# Editing a nanobody against a DUF309 domain

A tryptophan near the end of the target's chain is the landmark of this site. It sits in a short helical stretch, alongside an asparagine, a proline and an alanine, and the site continues across the end of another helix and its adjoining loop. The target is a DUF309 domain-containing protein from a Marinimicrobia bacterium, and the sequence may cover just one domain of it.

Target sequence: MLTNEEKVNHLFEAGRRLFNSGEYFDAHEEWEEMWSEFNLPDRLFVQGLIQVTVSLYHLLTGNLKGSRNLMGRAIDKLTRRGPNGGRWNPSQRGINSTTFIEEIERCAKEINRIDNPADFNWNLVPRLQSAEKNREEEQL

Starting nanobody: QVQLVESGGGLVQVGGSLRLSCVVSGSISRLYAMGWYRQAPGKRREMVADIFINGNTNYAGSVKGRFTISRDNAKKTSYLQMNNVKPEDTGVYYCRLVSLRTYWGQGTQVTVSS

Structure prediction before any mutation:
Amino acid sequence: MLTNEEKVNHLFEAGRRLFNSGEYFDAHEEWEEMWSEFNLPDRLFVQGLIQVTVSLYHLLTGNLKGSRNLMGRAIDKLTRRGPNGGRWNPSQRGINSTTFIEEIERCAKEINRIDNPADFNWNLVPRLQSAEKNREEEQL
Amino acid sequence: QVQLVESGGGLVQVGGSLRLSCVVSGSISRLYAMGWYRQAPGKRREMVADIFINGNTNYAGSVKGRFTISRDNAKKTSYLQMNNVKPEDTGVYYCRLVSLRTYWGQGTQVTVSS
């Protein structure tokens, strides 16, 4: 029988795995369940991740306007709504969130620059990597 | 390795029809977007049509209503149906695949004769 914390961690990791494999629709569904069914202390951070993910899904379906709108909202949450003067913990939820956010900002610039969603450079999309101190533990 | 092989190009009379095919061979992780681009002599390569993972399409204004793009994901193939062709449709048509990288075919010549 899983505790609420264990259920939340399971959903987060499922979404992370799906995001890292490019399954953006499925990833957002895992994180949306997490966000909607549980009382999260970092709701805006998780919502920011959801919005990045749906923004990327909009690109896959040719909706550049939708992608831009959601990415703008995501960037606001990830860079301006954290508890430390707008910032989130560098290892928020065990990921290297600083690096991820920096790389997503580059994605946002590209989304705003291109005229055709088919021109998006998918190599810009980062993986949600473990925080540096946790990387060794995951390999064991 | 990943290769894009176009077929179906050639000579066509004004007002006629032609169907281009592009088959993706090799190991590829994702077929995000497939498309057709063209280049006339002395001009820049331009988008003709794109088709996205869910079947959504986008067309250049100059071909809208005359050309139709489609894809068969099981066969890793895109098609460009060209109807009511005009002299300005003459050029080299390139297949494009967007995955983690962008891939291009070598091109197939379409020549519209009066």

Every structure and binding effect here came from a prediction model, so they are presumably sensible estimates, but none was measured. Residues are numbered sequentially along each chain, without an antibody numbering scheme. In each round a script edited the incumbent, meaning the best design so far, and the variant was compared with it.

Round 1. F52W, in the nanobody's CDR2, was predicted to bind far worse. F52 had rested against the target's L60, T61 and G62 on one side and P117 and A118 on the other, bridging two segments that are distant in sequence. With tryptophan there, the model could not place the nanobody reliably. The larger double ring may have been too much for that space, and the starting design remained the incumbent.

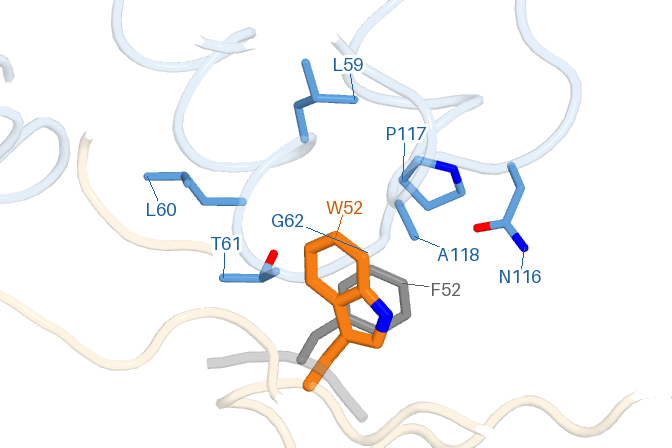
F52W beside target residues L59 to G62 and N116 to A118, with the old side chain in gray, the new one in orange and the target's residues in blue. Dashes in these pictures mark polar contacts in a single prediction; the text goes by what most predictions agree on, which may be fewer bonds.

Round 2. Y32K, in CDR1, was expected to hurt badly. The tyrosine had lain against the target's L60 and W122, two hydrophobic side chains well suited to an aromatic partner. The lysine variant had no dependable binding position and was dropped. A flexible chain with a charged tip was probably a poor substitute for a flat ring on this greasy patch.

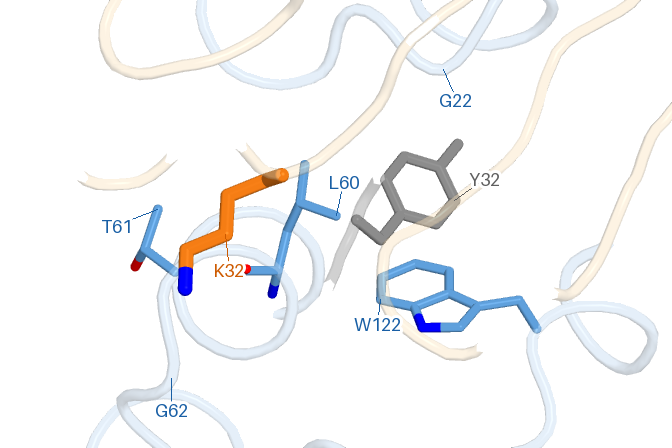
Y32K with target residues G22, L60, T61, G62 and W122.

Round 3. F52T was predicted to be severely damaging, and it was discarded. The model gave no trustworthy arrangement of the two proteins. Threonine is short, branched and partly polar, so it presumably could not span the distance from the target's L60 to P117 as the phenyl ring had.

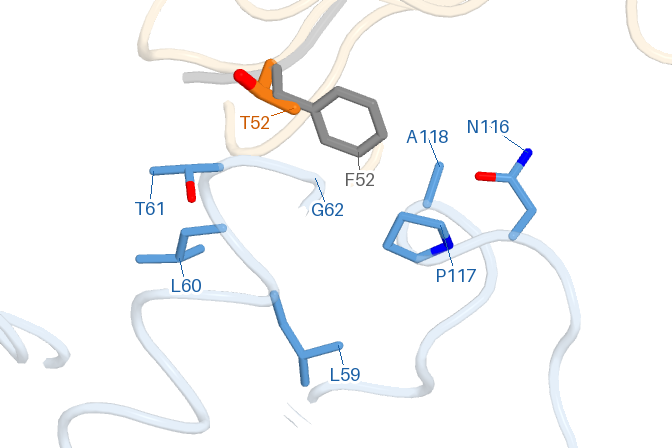
F52T laid onto the earlier design's pose, near target residues L59 to G62 and N116 to A118.

Round 4. R30A and A33H, made together in CDR1, gave a variant predicted to bind much worse. The nanobody's R30 had formed a hydrogen bond to the backbone of target S21, a contact with G22 and a salt bridge with E23, while its A33 had only grazed target A118. The variant's placement was uncertain, and neither edit was kept. Alanine cannot make arginine's polar bonds, and histidine may have crowded A118, but the paired test could not separate those explanations.

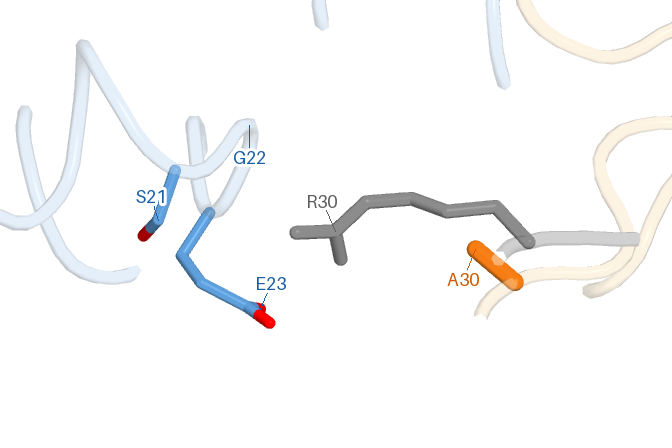
R30A laid onto the earlier design's pose, next to target residues S21, G22 and E23.

Round 5. The combination of Y32W and F52L was expected to hurt greatly. It changed both of the nanobody's aromatic rings around target L60, enlarging the one beside W122 and replacing the one beside P117 with a branched aliphatic chain. No convincing complex emerged, and the incumbent stood. Both replacements were hydrophobic, which suggested that shape mattered too, although either edit could have caused the loss.

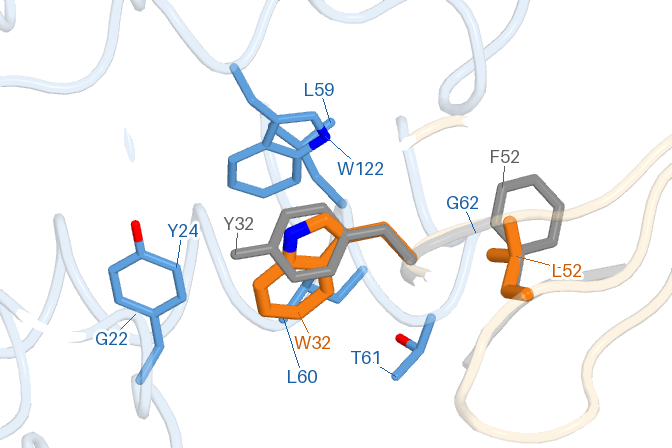
F52L and Y32W laid onto the earlier design's pose, among target residues G22, Y24, L59 to G62 and W122.

Round 6. D50S, in CDR2, was predicted to be highly damaging. The aspartate had hydrogen-bonded to the target's N116 and sat against A118. With serine the model lost confidence in the binding position, and the edit was dropped. Serine can also form hydrogen bonds, but it is shorter and uncharged, so it may have been unable to reach or hold the asparagine's amide.

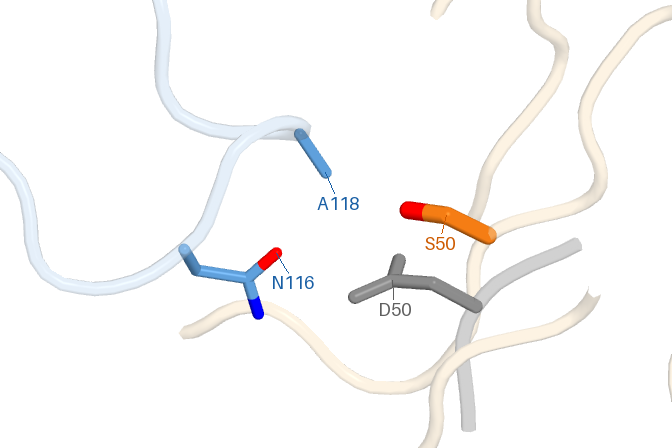
D50S with target residues N116 and A118.

Round 7. N58R, also in CDR2, was predicted to bind far better. The original asparagine had made only glancing contact with the target's N116. Arginine hydrogen-bonded to that residue and lay against both it and P117. Reach was the likely advantage, since a long side chain can deliver hydrogen-bond donors at its tip while its stem covers nearby surface. This variant became the incumbent.

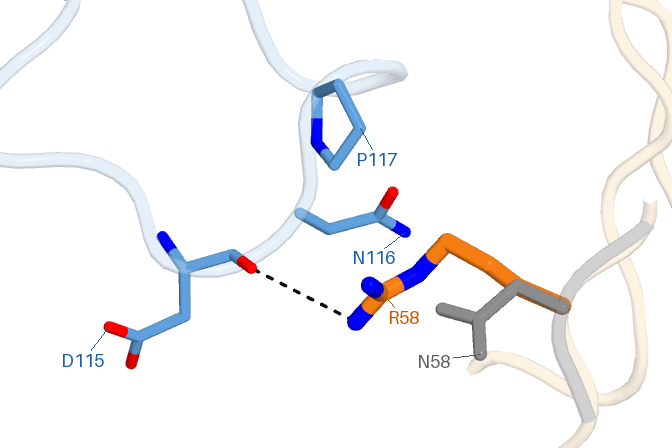
N58R with target residues D115, N116 and P117.

Round 8. F52Y was expected to hurt severely, and it was set aside. The edit added just a hydroxyl to the ring that bridged the target's T61 and P117 segments, yet the model could no longer settle on a complex. The space may have had neither room nor a hydrogen-bond partner for that oxygen.

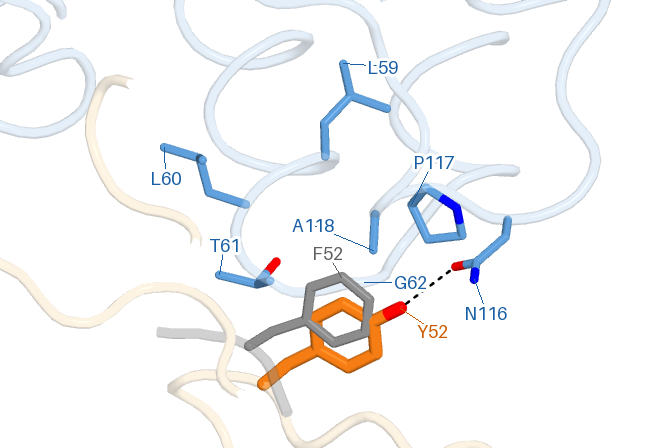
F52Y beside target residues L59 to G62 and N116 to A118.

Round 9. V98N and T102I, both in CDR3, were together predicted to be advantageous. The nanobody's V98 had only brushed the target's A118 and W122, whereas N98 hydrogen-bonded to the backbone of A118 and F120. An amide can satisfy exposed backbone groups in a way valine cannot. At position 102, threonine had made no consistent contact, and isoleucine just reached target A118. Elsewhere, the nanobody's A33 settled against target A118, and its L100 gained a contact with W122 and a backbone hydrogen bond to N123, while its I53 lost a backbone hydrogen bond to L60. The new bonds from N98 offered a plausible explanation, but neither edit was tested alone. Both were carried forward.

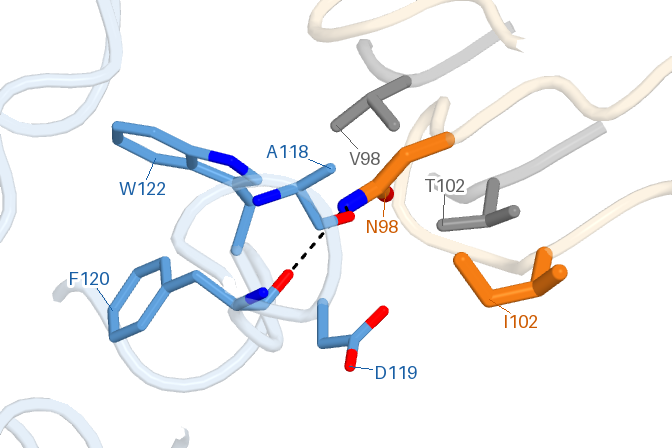
V98N and T102I with target residues A118, D119, F120 and W122.

Round 10. With F52S, the new incumbent was predicted to bind much worse. Serine left only a small polar group where the ring had covered target residues including T61, G62, P117 and A118, and the resulting complex was too uncertain to interpret. The recent gains apparently could not make up for losing that surface, so F52 stayed.

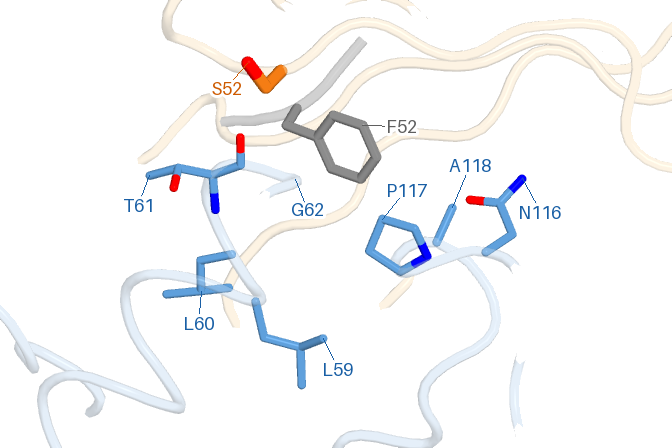
F52S near target residues L59 to G62 and N116 to A118.

Round 11. N54Y, in CDR2, was expected to help. The asparagine had touched the target's T61, while the tyrosine lay against Y57 and L60, an aromatic and an aliphatic side chain that make natural partners for a ring. The neighbours adjusted as well. The nanobody's N56 traded its hydrogen bond to the backbone of target T61 for a packing contact, its F52 lost touch with L60, and its R30 lost the salt bridge with E23. The new hydrophobic contact seemingly outweighed those losses, and Y54 joined the incumbent.

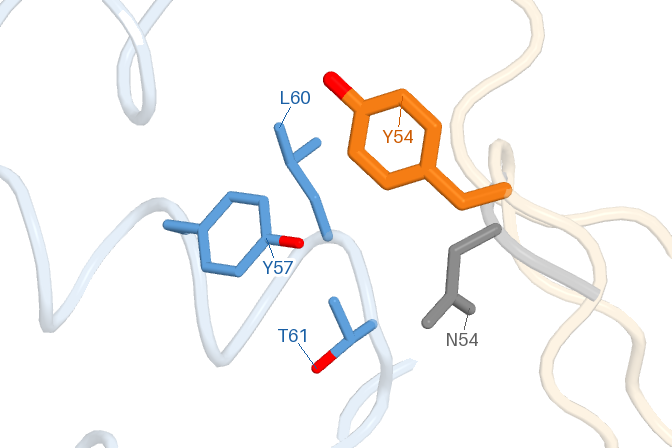
N54Y with target residues Y57, L60 and T61.

Round 12. L100G, in CDR3, was predicted to be tolerated, with essentially no change in binding. Leucine had leaned on the target's W122 and N123 and made a backbone hydrogen bond to N123. Glycine gave up the packing but kept the bond, which needs no side chain. That suggested the leucine side chain contributed little. With nothing gained, the incumbent kept L100.

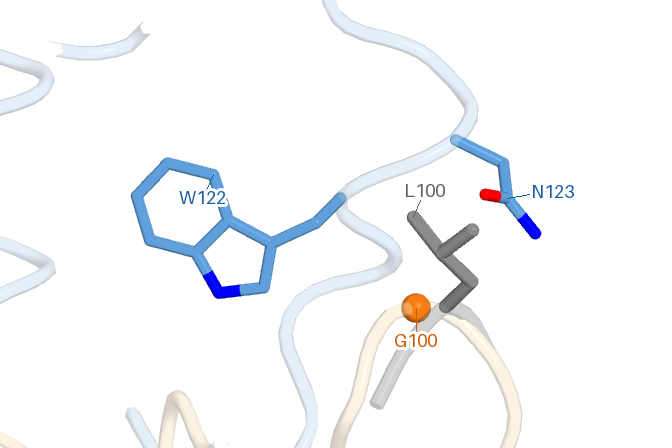
L100G with target residues W122 and N123.

Round 13. F52V was predicted to be very damaging. This time the modelled complex could be read: valine touched the target's L60, T61 and A118, but missed G62 and P117, which phenylalanine had reached. The nanobody's Y37, a framework residue, lost its hydrogen bond to target N116, and its L100 lost hold of N123. In exchange, its R30 regained the salt bridge with E23, and its Y54 added a backbone hydrogen bond to L60 and a contact with T61. The smaller side chain seemed to let the nanobody shift toward the L60 side at the expense of the other segment. The edit was dropped.

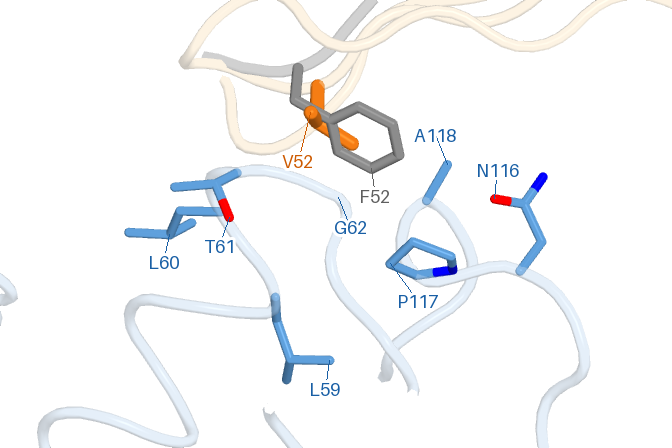
F52V among target residues L59 to G62 and N116 to A118.

Round 14. Y32W paired with N98W was expected to hurt a great deal. The first edit enlarged the ring beside the target's L60 and W122, and the second replaced the amide that had bonded to the backbone of A118 and F120. The model found no reliable fit, and the pair was discarded. Crowding and lost hydrogen bonds were both plausible causes. Y32W had now appeared in two unfavorable pairs, but its own effect remained unknown.

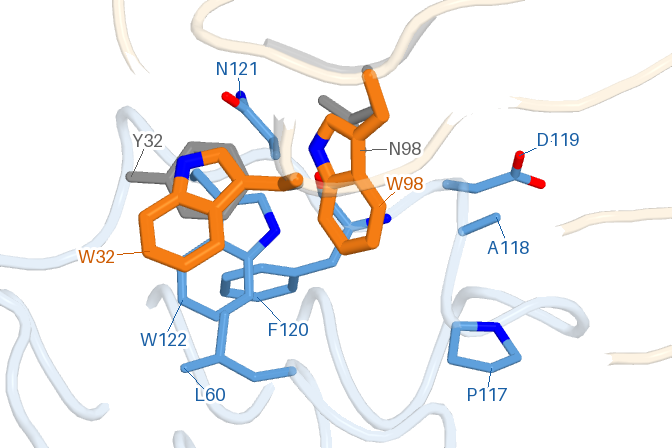
N98W and Y32W laid onto the earlier design's pose, with target residues L60 and P117 to W122.

Round 15. F52E and L100Y together were predicted to bind far worse. Glutamate put a negative charge where the phenyl ring had met the target's T61, G62, P117 and A118, and tyrosine replaced the leucine beside W122 and N123. The variant had no credible placement and was not kept. The other results at position 52 made F52E the likelier cause, though this round did not isolate it.

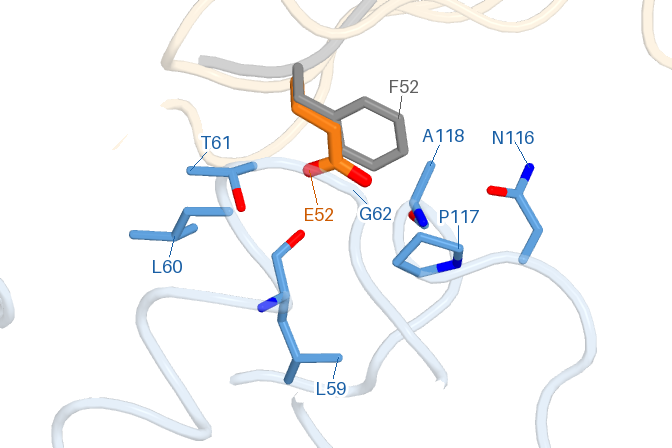
F52E near target residues L59 to G62 and N116 to A118.

Round 16. L100F was predicted to be neutral. Like leucine, phenylalanine rested on the target's W122 and N123 and kept the backbone hydrogen bond to N123. The nanobody's R30 also picked up a hydrogen bond to the backbone of target S21 and a salt bridge with E23, without any overall benefit. Since glycine and phenylalanine both fared like leucine, side-chain size appeared to matter little here. The incumbent was unchanged.

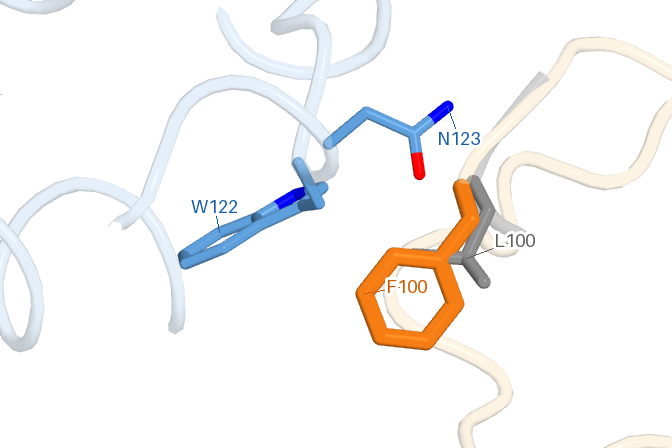
L100F with target residues W122 and N123.

The best design overall was the incumbent from round 11, carrying N54Y, N58R, V98N and T102I. It was predicted to bind far better than the starting nanobody, with a confidently modelled interface.

Final nanobody: QVQLVESGGGLVQVGGSLRLSCVVSGSISRLYAMGWYRQAPGKRREMVADIFIYGNTRYAGSVKGRFTISRDNAKKTSYLQMNNVKPEDTGVYYCRLNSLRIYWGQGTQVTVSS

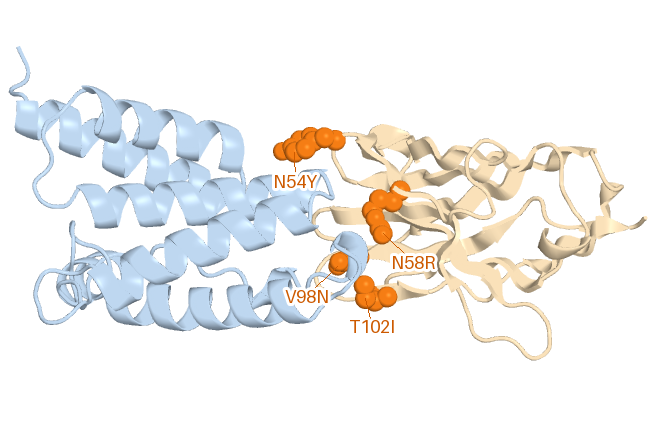
The whole final complex, with the target in pale blue, the nanobody in pale orange and the side chains that differ from the start as orange spheres.

For this target, the predictions favored a closely fitting phenylalanine at nanobody position 52, spanning from the target's T61 and G62 to P117 and A118. Larger, smaller and more polar replacements were all expected to hurt, including valine and even tyrosine. They also favored tyrosines around the target's L60, with the nanobody's Y32 reaching W122 and its Y54 reaching Y57. Lysine at position 32 was a change to avoid, and the paired tests gave no support to tryptophan there.

The target's stretch from N116 to F120 called for polar side chains with suitable reach. The predictions favored the nanobody's D50 and R58 as partners for N116, and shortening D50 to serine was expected to be costly. In the final model, the nanobody's Y37 also bonded to N116, its untested R96 engaged D119 and the backbone of A118, and its N98 bonded to the backbone of A118 and F120, although the predicted benefit of N98 was seen only together with I102.

At the margins, the nanobody's R30 changed partners among the target's S21, G22 and E23, and its importance was never isolated. Position 100 accepted glycine, leucine or phenylalanine, each with a backbone hydrogen bond to target N123. Overall, the predictions favored preserving F52, Y32 and D50 and extending neighbouring side chains toward target surface they had scarcely reached.